# Reading a minibinder interface on Cas2, mutation by mutation

An arginine on a target helix stands out at this site, ringed by both oily and acidic binder side chains. The target is the CRISPR-associated endoribonuclease Cas2 from Methanoregulaceae, and the binder has 88 residues. All structures and outcomes here are a model's predictions, unverified by experiment.

Target sequence: MDTRFIIVCYDIPETKVRNRLVQLLFATGLSRIQYSVFYGVIPVGRISRMRSRMQAEFSDPENKILVTELCQSCISHLSCLHVDINTRARTFIVV

Starting binder: GKKILISSLKTEIAAIALQIYLGMSKEEAKEDAKEYDFNPSANPSEEEKEFYKSVLADLKKEYPDVDLKQVYLNFGFSKKEVAEALAQ

Folding the sequences together gives this model.
């Protein structure tokens, strides 16, 4: 499995456009940690698809989106205050 | 309970989301979905709920006999919200 730890930050003034980006980020498998900040460990191919959709659908220059990857060394030094970065706690119930 | 194979539904839900929002083909989405992890918020926002509702509506078309009540509850919907969603 070839995955990357990524963080996505954005500043998008129009609410409808912002909601569309949020849907893309949820569909990518990212989790929200701040109002305009998402993160996750995502397969590199899916990240490539996410980036392509961002370029295609959010091309207006007022839509500002930053995507970054963190290496393992950077992740080991990550400090969080009142934020839980490792909260993949949801599972489906088997009945 | 009628929900047997929750892990199977998880894969199908993910594949639908990948097709709708990332533009993957069905075959590509099925392969990617094997590595998909849902991380729903304990108290999901209205945006997050709208995302799940959209995906689960398409799932219901493919699996009309599956009881989706527990799936909605797992994504953080209240019992009232689940009743409203399933009434449609």
């Amino acid at each position: 499995m070839d995955t990357r730890f990524i963080i996505v930050c954005y500043d998008i003034p129009e609410t409808k456009v912002r909601n569309r980006l949020v849907q893309l980020l949820f569909a990518t498998g990212l989790s929200r940690i701040q109002y305009s900040v998402f993160y996750g460990v995502i397969p590199v191919g899916r990240i490539s698809r996410m980036r392509s959709r961002m370029q295609a659908e959010f091309s207006d220059p007022e839509n500002k989106i930053l995507v970054t990857e963190l290496c393992q060394s950077c992740i080991s030094h990550l400090s969080c205050l009142h934020v839980d970065i490792n909260t993949r706690a949801r599972t489906f119930i088997v009945v | 309970g009628k929900k047997i194979l929750i892990s199977s539904l998880k894969t199908e839900i993910a594949a639908i989301a990948l097709q709708i929002y990332l533009g993957m083909s069905k075959e590509e989405a099925k392969e990617d979905a094997k590595e998909y992890d849902f991380n729903p918020s304990a108290n999901p926002s209205e945006e997050e709920k709208e995302f799940y509702k959209s995906v689960l509506a398409d799932l219901k078309k493919e699996y009309p006999d599956v009881d989706l009540k527990q799936v909605y509850l797992n994504f953080g919907f209240s019992k009232k919200e689940v009743a409203e969603a399933l009434a449609q």

That arginine is Arg46. It lies near the target's Arg49 and a hydrophobic patch made of Leu24, Phe26 and Ala27. Each step mutates the binder, starting from the best design so far.

## Step 1: tyrosine in place of Leu18, glutamine in place of Pro40, tyrosine in place of Asn74

Leu18 rests against the target's Arg46, while Pro40 and Asn74 make no lasting contact. The variant is predicted to engage the target far less strongly than the starting design and is dropped. The model cannot place it reliably. Tyrosine may crowd the interface, though either other mutation could disturb the fold.

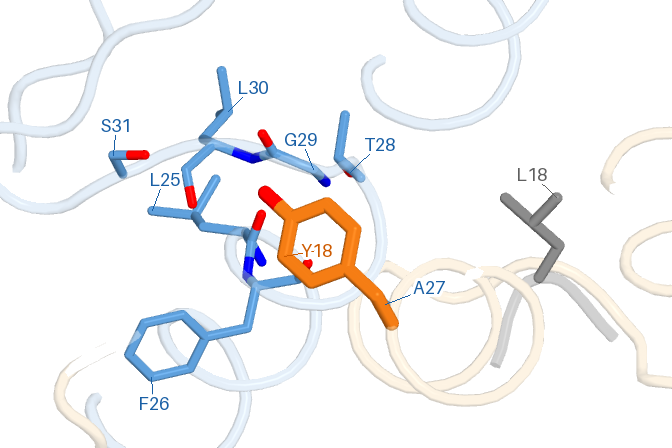
Tyrosine in place of Leu18, overlaid on the earlier pose near target residues Phe26 and Ala27, with the old side chain gray, the new one orange and the target blue. Each close-up shows one of several predicted models, with close polar atoms joined by dashes; the text follows the consensus of the predictions, so the two can differ.

## Step 2: asparagine in place of Glu35 and Ser54, leucine in place of Phe75

Of these, only Glu35 touches the target, at Met1. My guess is that the trio strengthens binding, and it becomes the best design so far. Asn35 keeps Met1 and adds a backbone hydrogen bond with the target's Arg46. That may help, although the other two mutations, still out of contact, could contribute.

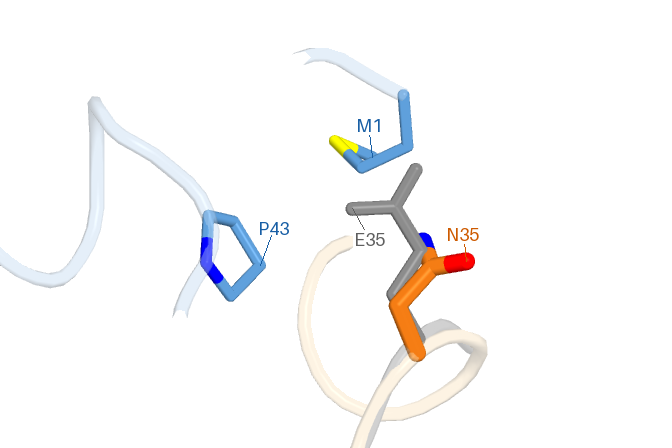
Asparagine in place of Glu35, near target residues Met1 and Pro43.

## Step 3: glutamine in place of Leu22

Leu22, on the binder's first helix, nestles among the target's Leu24, Ala27, Arg46, Arg49 and Met50. With glutamine, the binder likely ranks far below the best design so far, so leucine stays. No dependable pose emerges, probably because a polar amide suits this greasy hollow poorly.

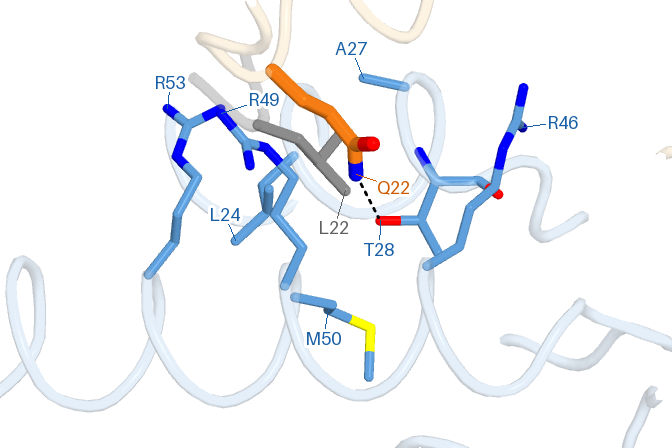
Glutamine in place of Leu22, with the target's Leu24, Ala27 and Met50.

## Step 4: leucine in place of Ile6, tryptophan in place of Leu22

Ile6 sits off the interface, and Leu22 fills the hollow. By the model's reckoning, this variant is a much weaker binder, and it is discarded. Leu6 grazes the target's Val94, while Trp22 reaches its Thr28 and Arg53. However, binder positions 18, 22 and 24 stop packing against Arg46, and Gly23 loses its hydrogen bond to Arg49. The large ring may be prying the surfaces apart.

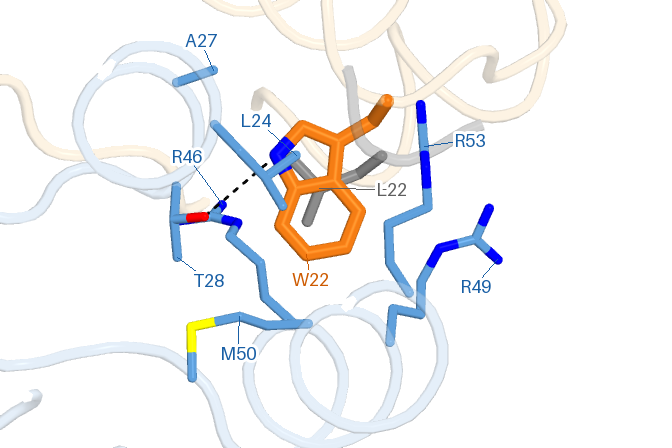
Tryptophan in place of Leu22, with the target's Thr28, Arg46 and Arg53.

## Step 5: aspartate in place of Asn39

Asn39, in a loop, only brushes the target's Ser31 and Arg90. Judged against the best design so far, aspartate confers about no change in predicted binding and is not kept. Asp39 finds no steady partner, and the binder's Ser45 loses a hydrogen bond to the target's Arg32. Both spots seem peripheral.

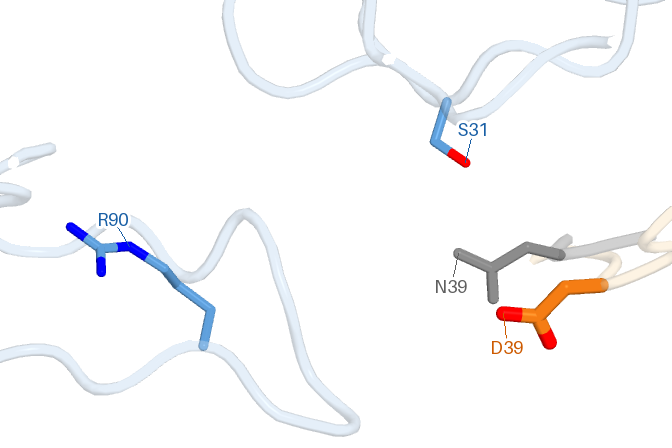
Aspartate in place of Asn39, near the target's Ser31 and Arg90.

## Step 6: histidine in place of Asn35, aspartate in place of Glu48 and Glu50

Asn35 contacts the target's Met1 and Arg46, Glu48 leans on its Phe26, and Glu50 skims its Gln23. The modelled variant engages the target less strongly and is set aside. Both aspartates keep those contacts, but His35 lacks the hydrogen bond to Arg46, a possible cause.

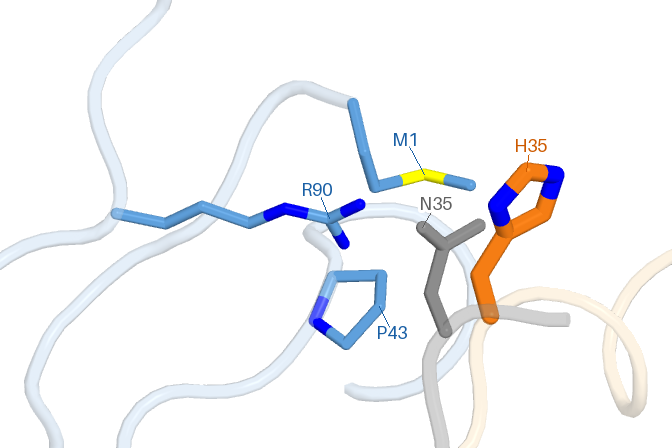
Histidine in place of Asn35, near the target's Met1, Pro43 and Arg90.

## Step 7: histidine in place of Tyr21, threonine in place of Asp32, leucine in place of Asn35

Tyr21 covers the target's Gln23 and Ala27, Asp32 forms a salt bridge with its Arg46, and Asn35 hydrogen-bonds to that arginine. I expect these mutations to weaken binding greatly, so none carries forward. His21 keeps its packing, but Thr32 offers Arg46 only a neutral hydrogen bond, and Leu35 trades its bond for contact with the target's Pro43. Poorer pairing with Arg46 plausibly explains the drop.

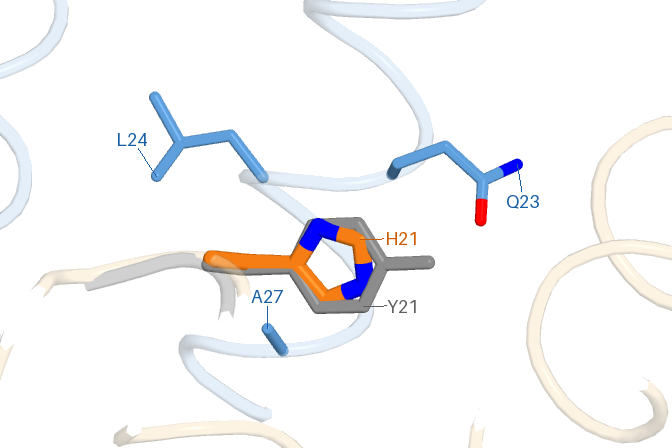
Histidine in place of Tyr21, beside the target's Gln23, Leu24 and Ala27.

## Step 8: phenylalanine in place of Tyr21, histidine in place of Tyr36, aspartate in place of Glu48

Tyr36 hydrogen-bonds to the target backbone at Phe26 and Ala27 and lies against Ala27, Gly29 and Arg46. Tyr21 and Glu48 touch the same patch. This binder likely ranks far below the best design so far and is dropped. Phe21 still packs, but Asp48 hardly reaches Phe26, and His36 retains only a glancing contact with Arg46. Histidine is probably too short to replace tyrosine's hydroxyl.

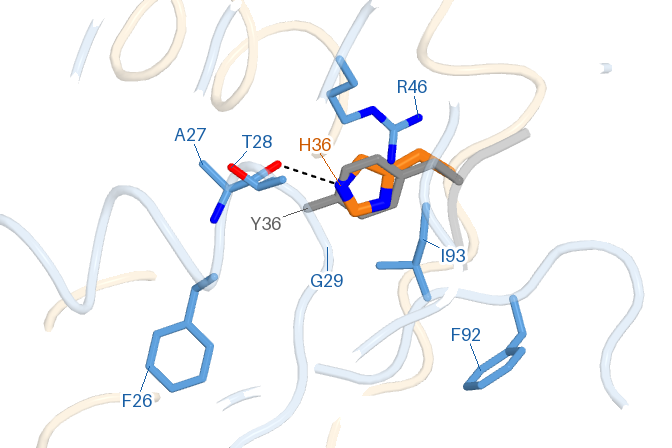
Histidine in place of Tyr36, near the target's Phe26, Ala27 and Arg46.

## Step 9: histidine in place of Tyr36, glutamine in place of Glu48

Tyr36 again starts out bonded to the target backbone, with Glu48 on the target's Phe26. The model rates this variant a weaker binder, and it is not kept. Gln48 holds onto Phe26, while His36 again misses the backbone bonds. That shared loss points to Tyr36, although neither step changes it alone.

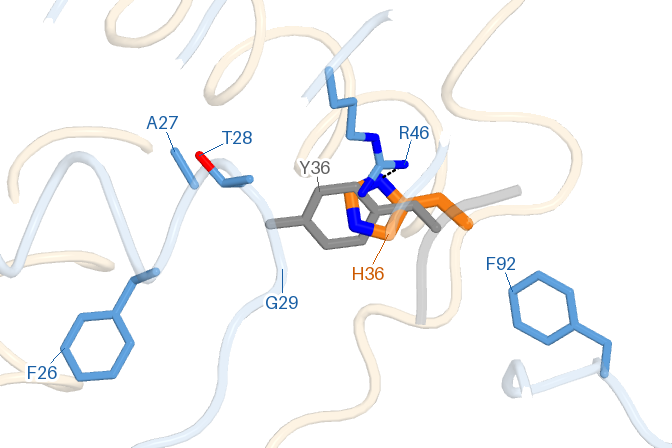
Histidine in place of Tyr36, with the target's Phe26, Ala27 and Gly29.

## Step 10: valine in place of Leu18, threonine in place of Asn35

Both original residues contact the target's Arg46. The pair confers diminished predicted binding and is discarded. Val18 merely grazes the target's Ala27, and Thr35 keeps only Met1. Neither engages Arg46 now, and either loss could matter.

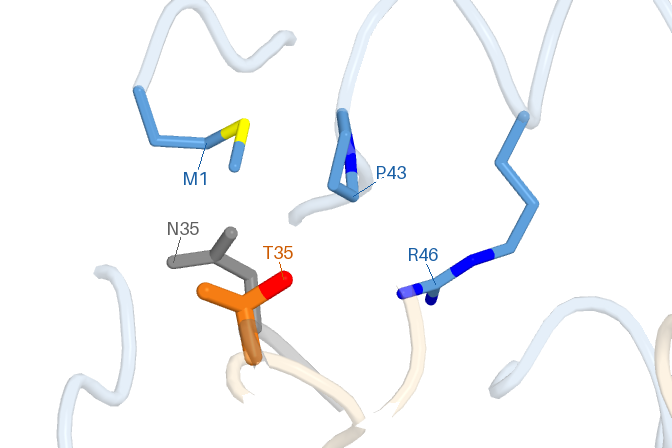
Threonine in place of Asn35, near the target's Met1, Pro43 and Arg46.

## Step 11: histidine in place of Phe38, arginine in place of Phe51

Phe38 has no stable target contact, whereas Phe51, on the third helix, presses against the target's Phe26 and Ala27. The variant is predicted to bind far less strongly and is dropped. Its pose is unresolved. A positive charge probably suits this nonpolar patch badly, though His38 could also unsettle the binder.

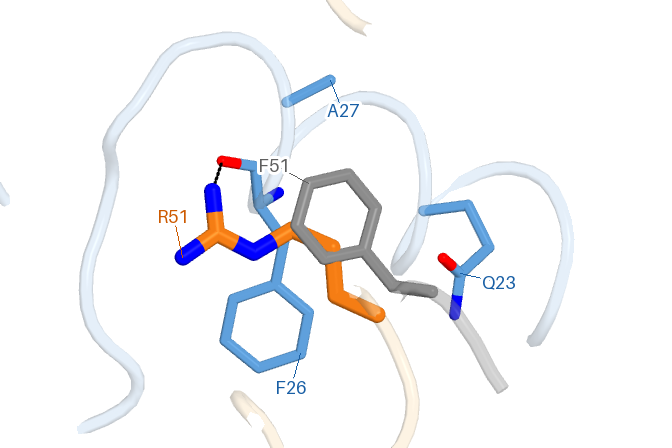
Arginine in place of Phe51, beside the target's Gln23, Phe26 and Ala27.

## Step 12: lysine in place of Ile20

Ile20 is on the first helix, without a steady target partner. My guess is that lysine strengthens binding, and this becomes the best design so far. Lys20 has no partner either, so contacts do not explain the gain.

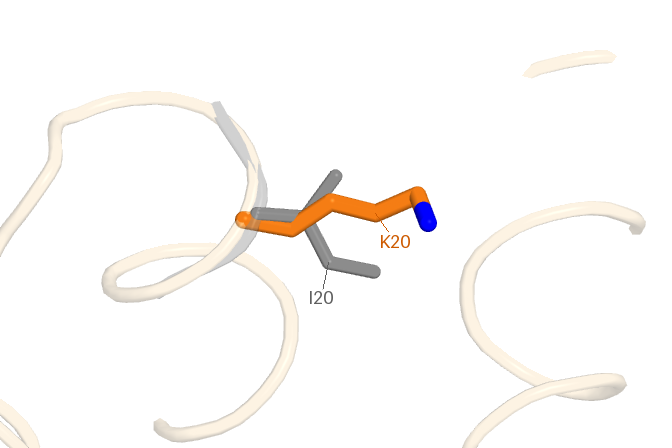
Lysine in place of Ile20, with no target residue close enough to draw.

## Step 13: glutamate in place of Ile6, isoleucine in place of Ala85

Neither original residue holds onto the target. With these mutations, the binder likely ranks above the best design so far and replaces it. Both positions remain out of contact. Elsewhere, the binder's Asp37 gains a salt bridge with the target's Arg90, which need not be the cause.

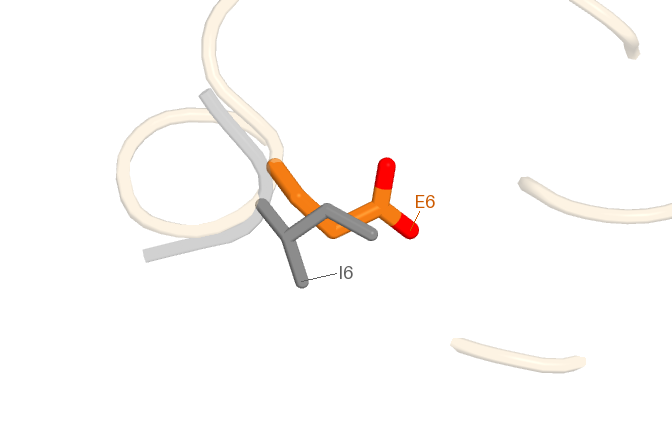
Glutamate in place of Ile6, with no target residue near enough to show.

## Step 14: tryptophan in place of Asp32

Asp32, on the second helix, pairs with the target's Arg46. By the model's reckoning, the variant is a far weaker binder, so aspartate stays. Trp32 lies across the target's Pro43, Gly45 and Arg46, but the salt bridge is gone, as it was with threonine. Extra packing apparently cannot replace the charge.

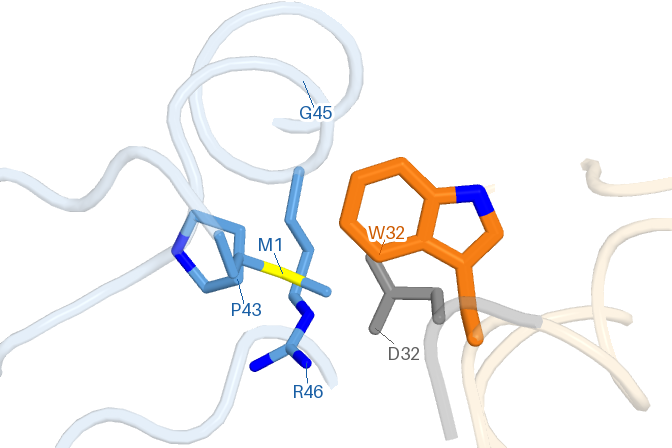
Tryptophan in place of Asp32, against the target's Pro43, Gly45 and Arg46.

## Step 15: asparagine in place of Asp37

Asp37 forms the loop's salt bridge with the target's Arg90. Asparagine confers essentially no change in predicted binding and is not adopted. Asn37 only brushes Arg90, so this bridge seems dispensable and is unlikely to explain step 13.

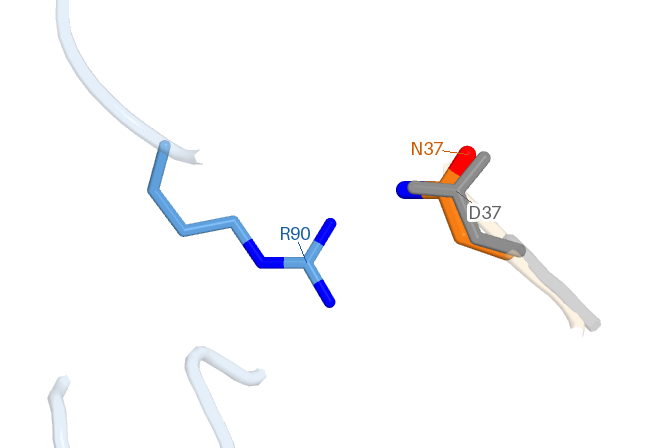
Asparagine in place of Asp37, near the target's Arg90.

## Step 16: alanine in place of Leu22

Leu22 still occupies the hollow between the target's Leu24 and Met50. The modelled variant engages the target less strongly and is set aside. Ala22 makes only faint contacts, and the binder's Tyr21 and Gly23 lose backbone hydrogen bonds with the target's Arg53 and Arg49. A methyl group probably leaves the hollow underfilled.

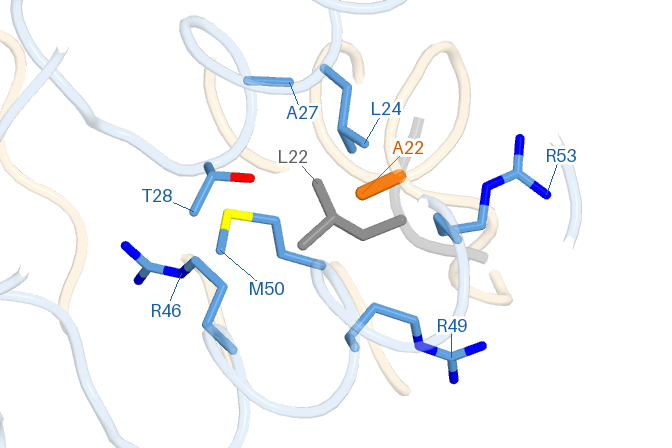
Alanine in place of Leu22, with the target's Leu24, Arg49 and Arg53.

## What this target wants

The overall best design comes from step 13 and carries Glu6, Lys20, Asn35, Asn54, Leu75 and Ile85. It is predicted to bind far better than the start, with a confidently modelled interface.

Final binder: GKKILESSLKTEIAAIALQKYLGMSKEEAKEDAKNYDFNPSANPSEEEKEFYKNVLADLKKEYPDVDLKQVYLNLGFSKKEVAEILAQ

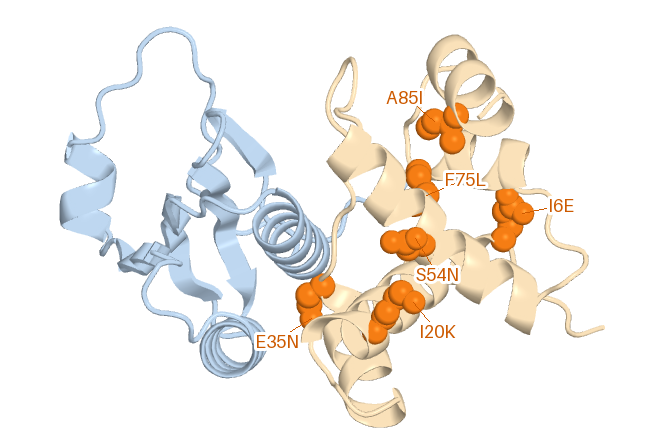
The final complex, with the target pale blue, the binder pale orange and mutated side chains as orange spheres.

The predictions favor a mid-sized hydrophobic side chain at binder position 22 and an acid at 32, facing the target's Arg46. These have the clearest support, from single mutations. Combined mutations suggest keeping Leu18 and Asn35 against Arg46, Tyr36 for the target backbone, and Phe51 on the target's Phe26 and Ala27. The binder's Tyr21 also covers Ala27, and its untested Glu28 pairs with Arg49.

Charges at binder positions 37 and 39 appear optional, while changes outside the interface can help for reasons the contacts leave unclear. The model disfavors polar, tiny or probably oversized residues at 22, and above all warns against stripping away the partners of Arg46.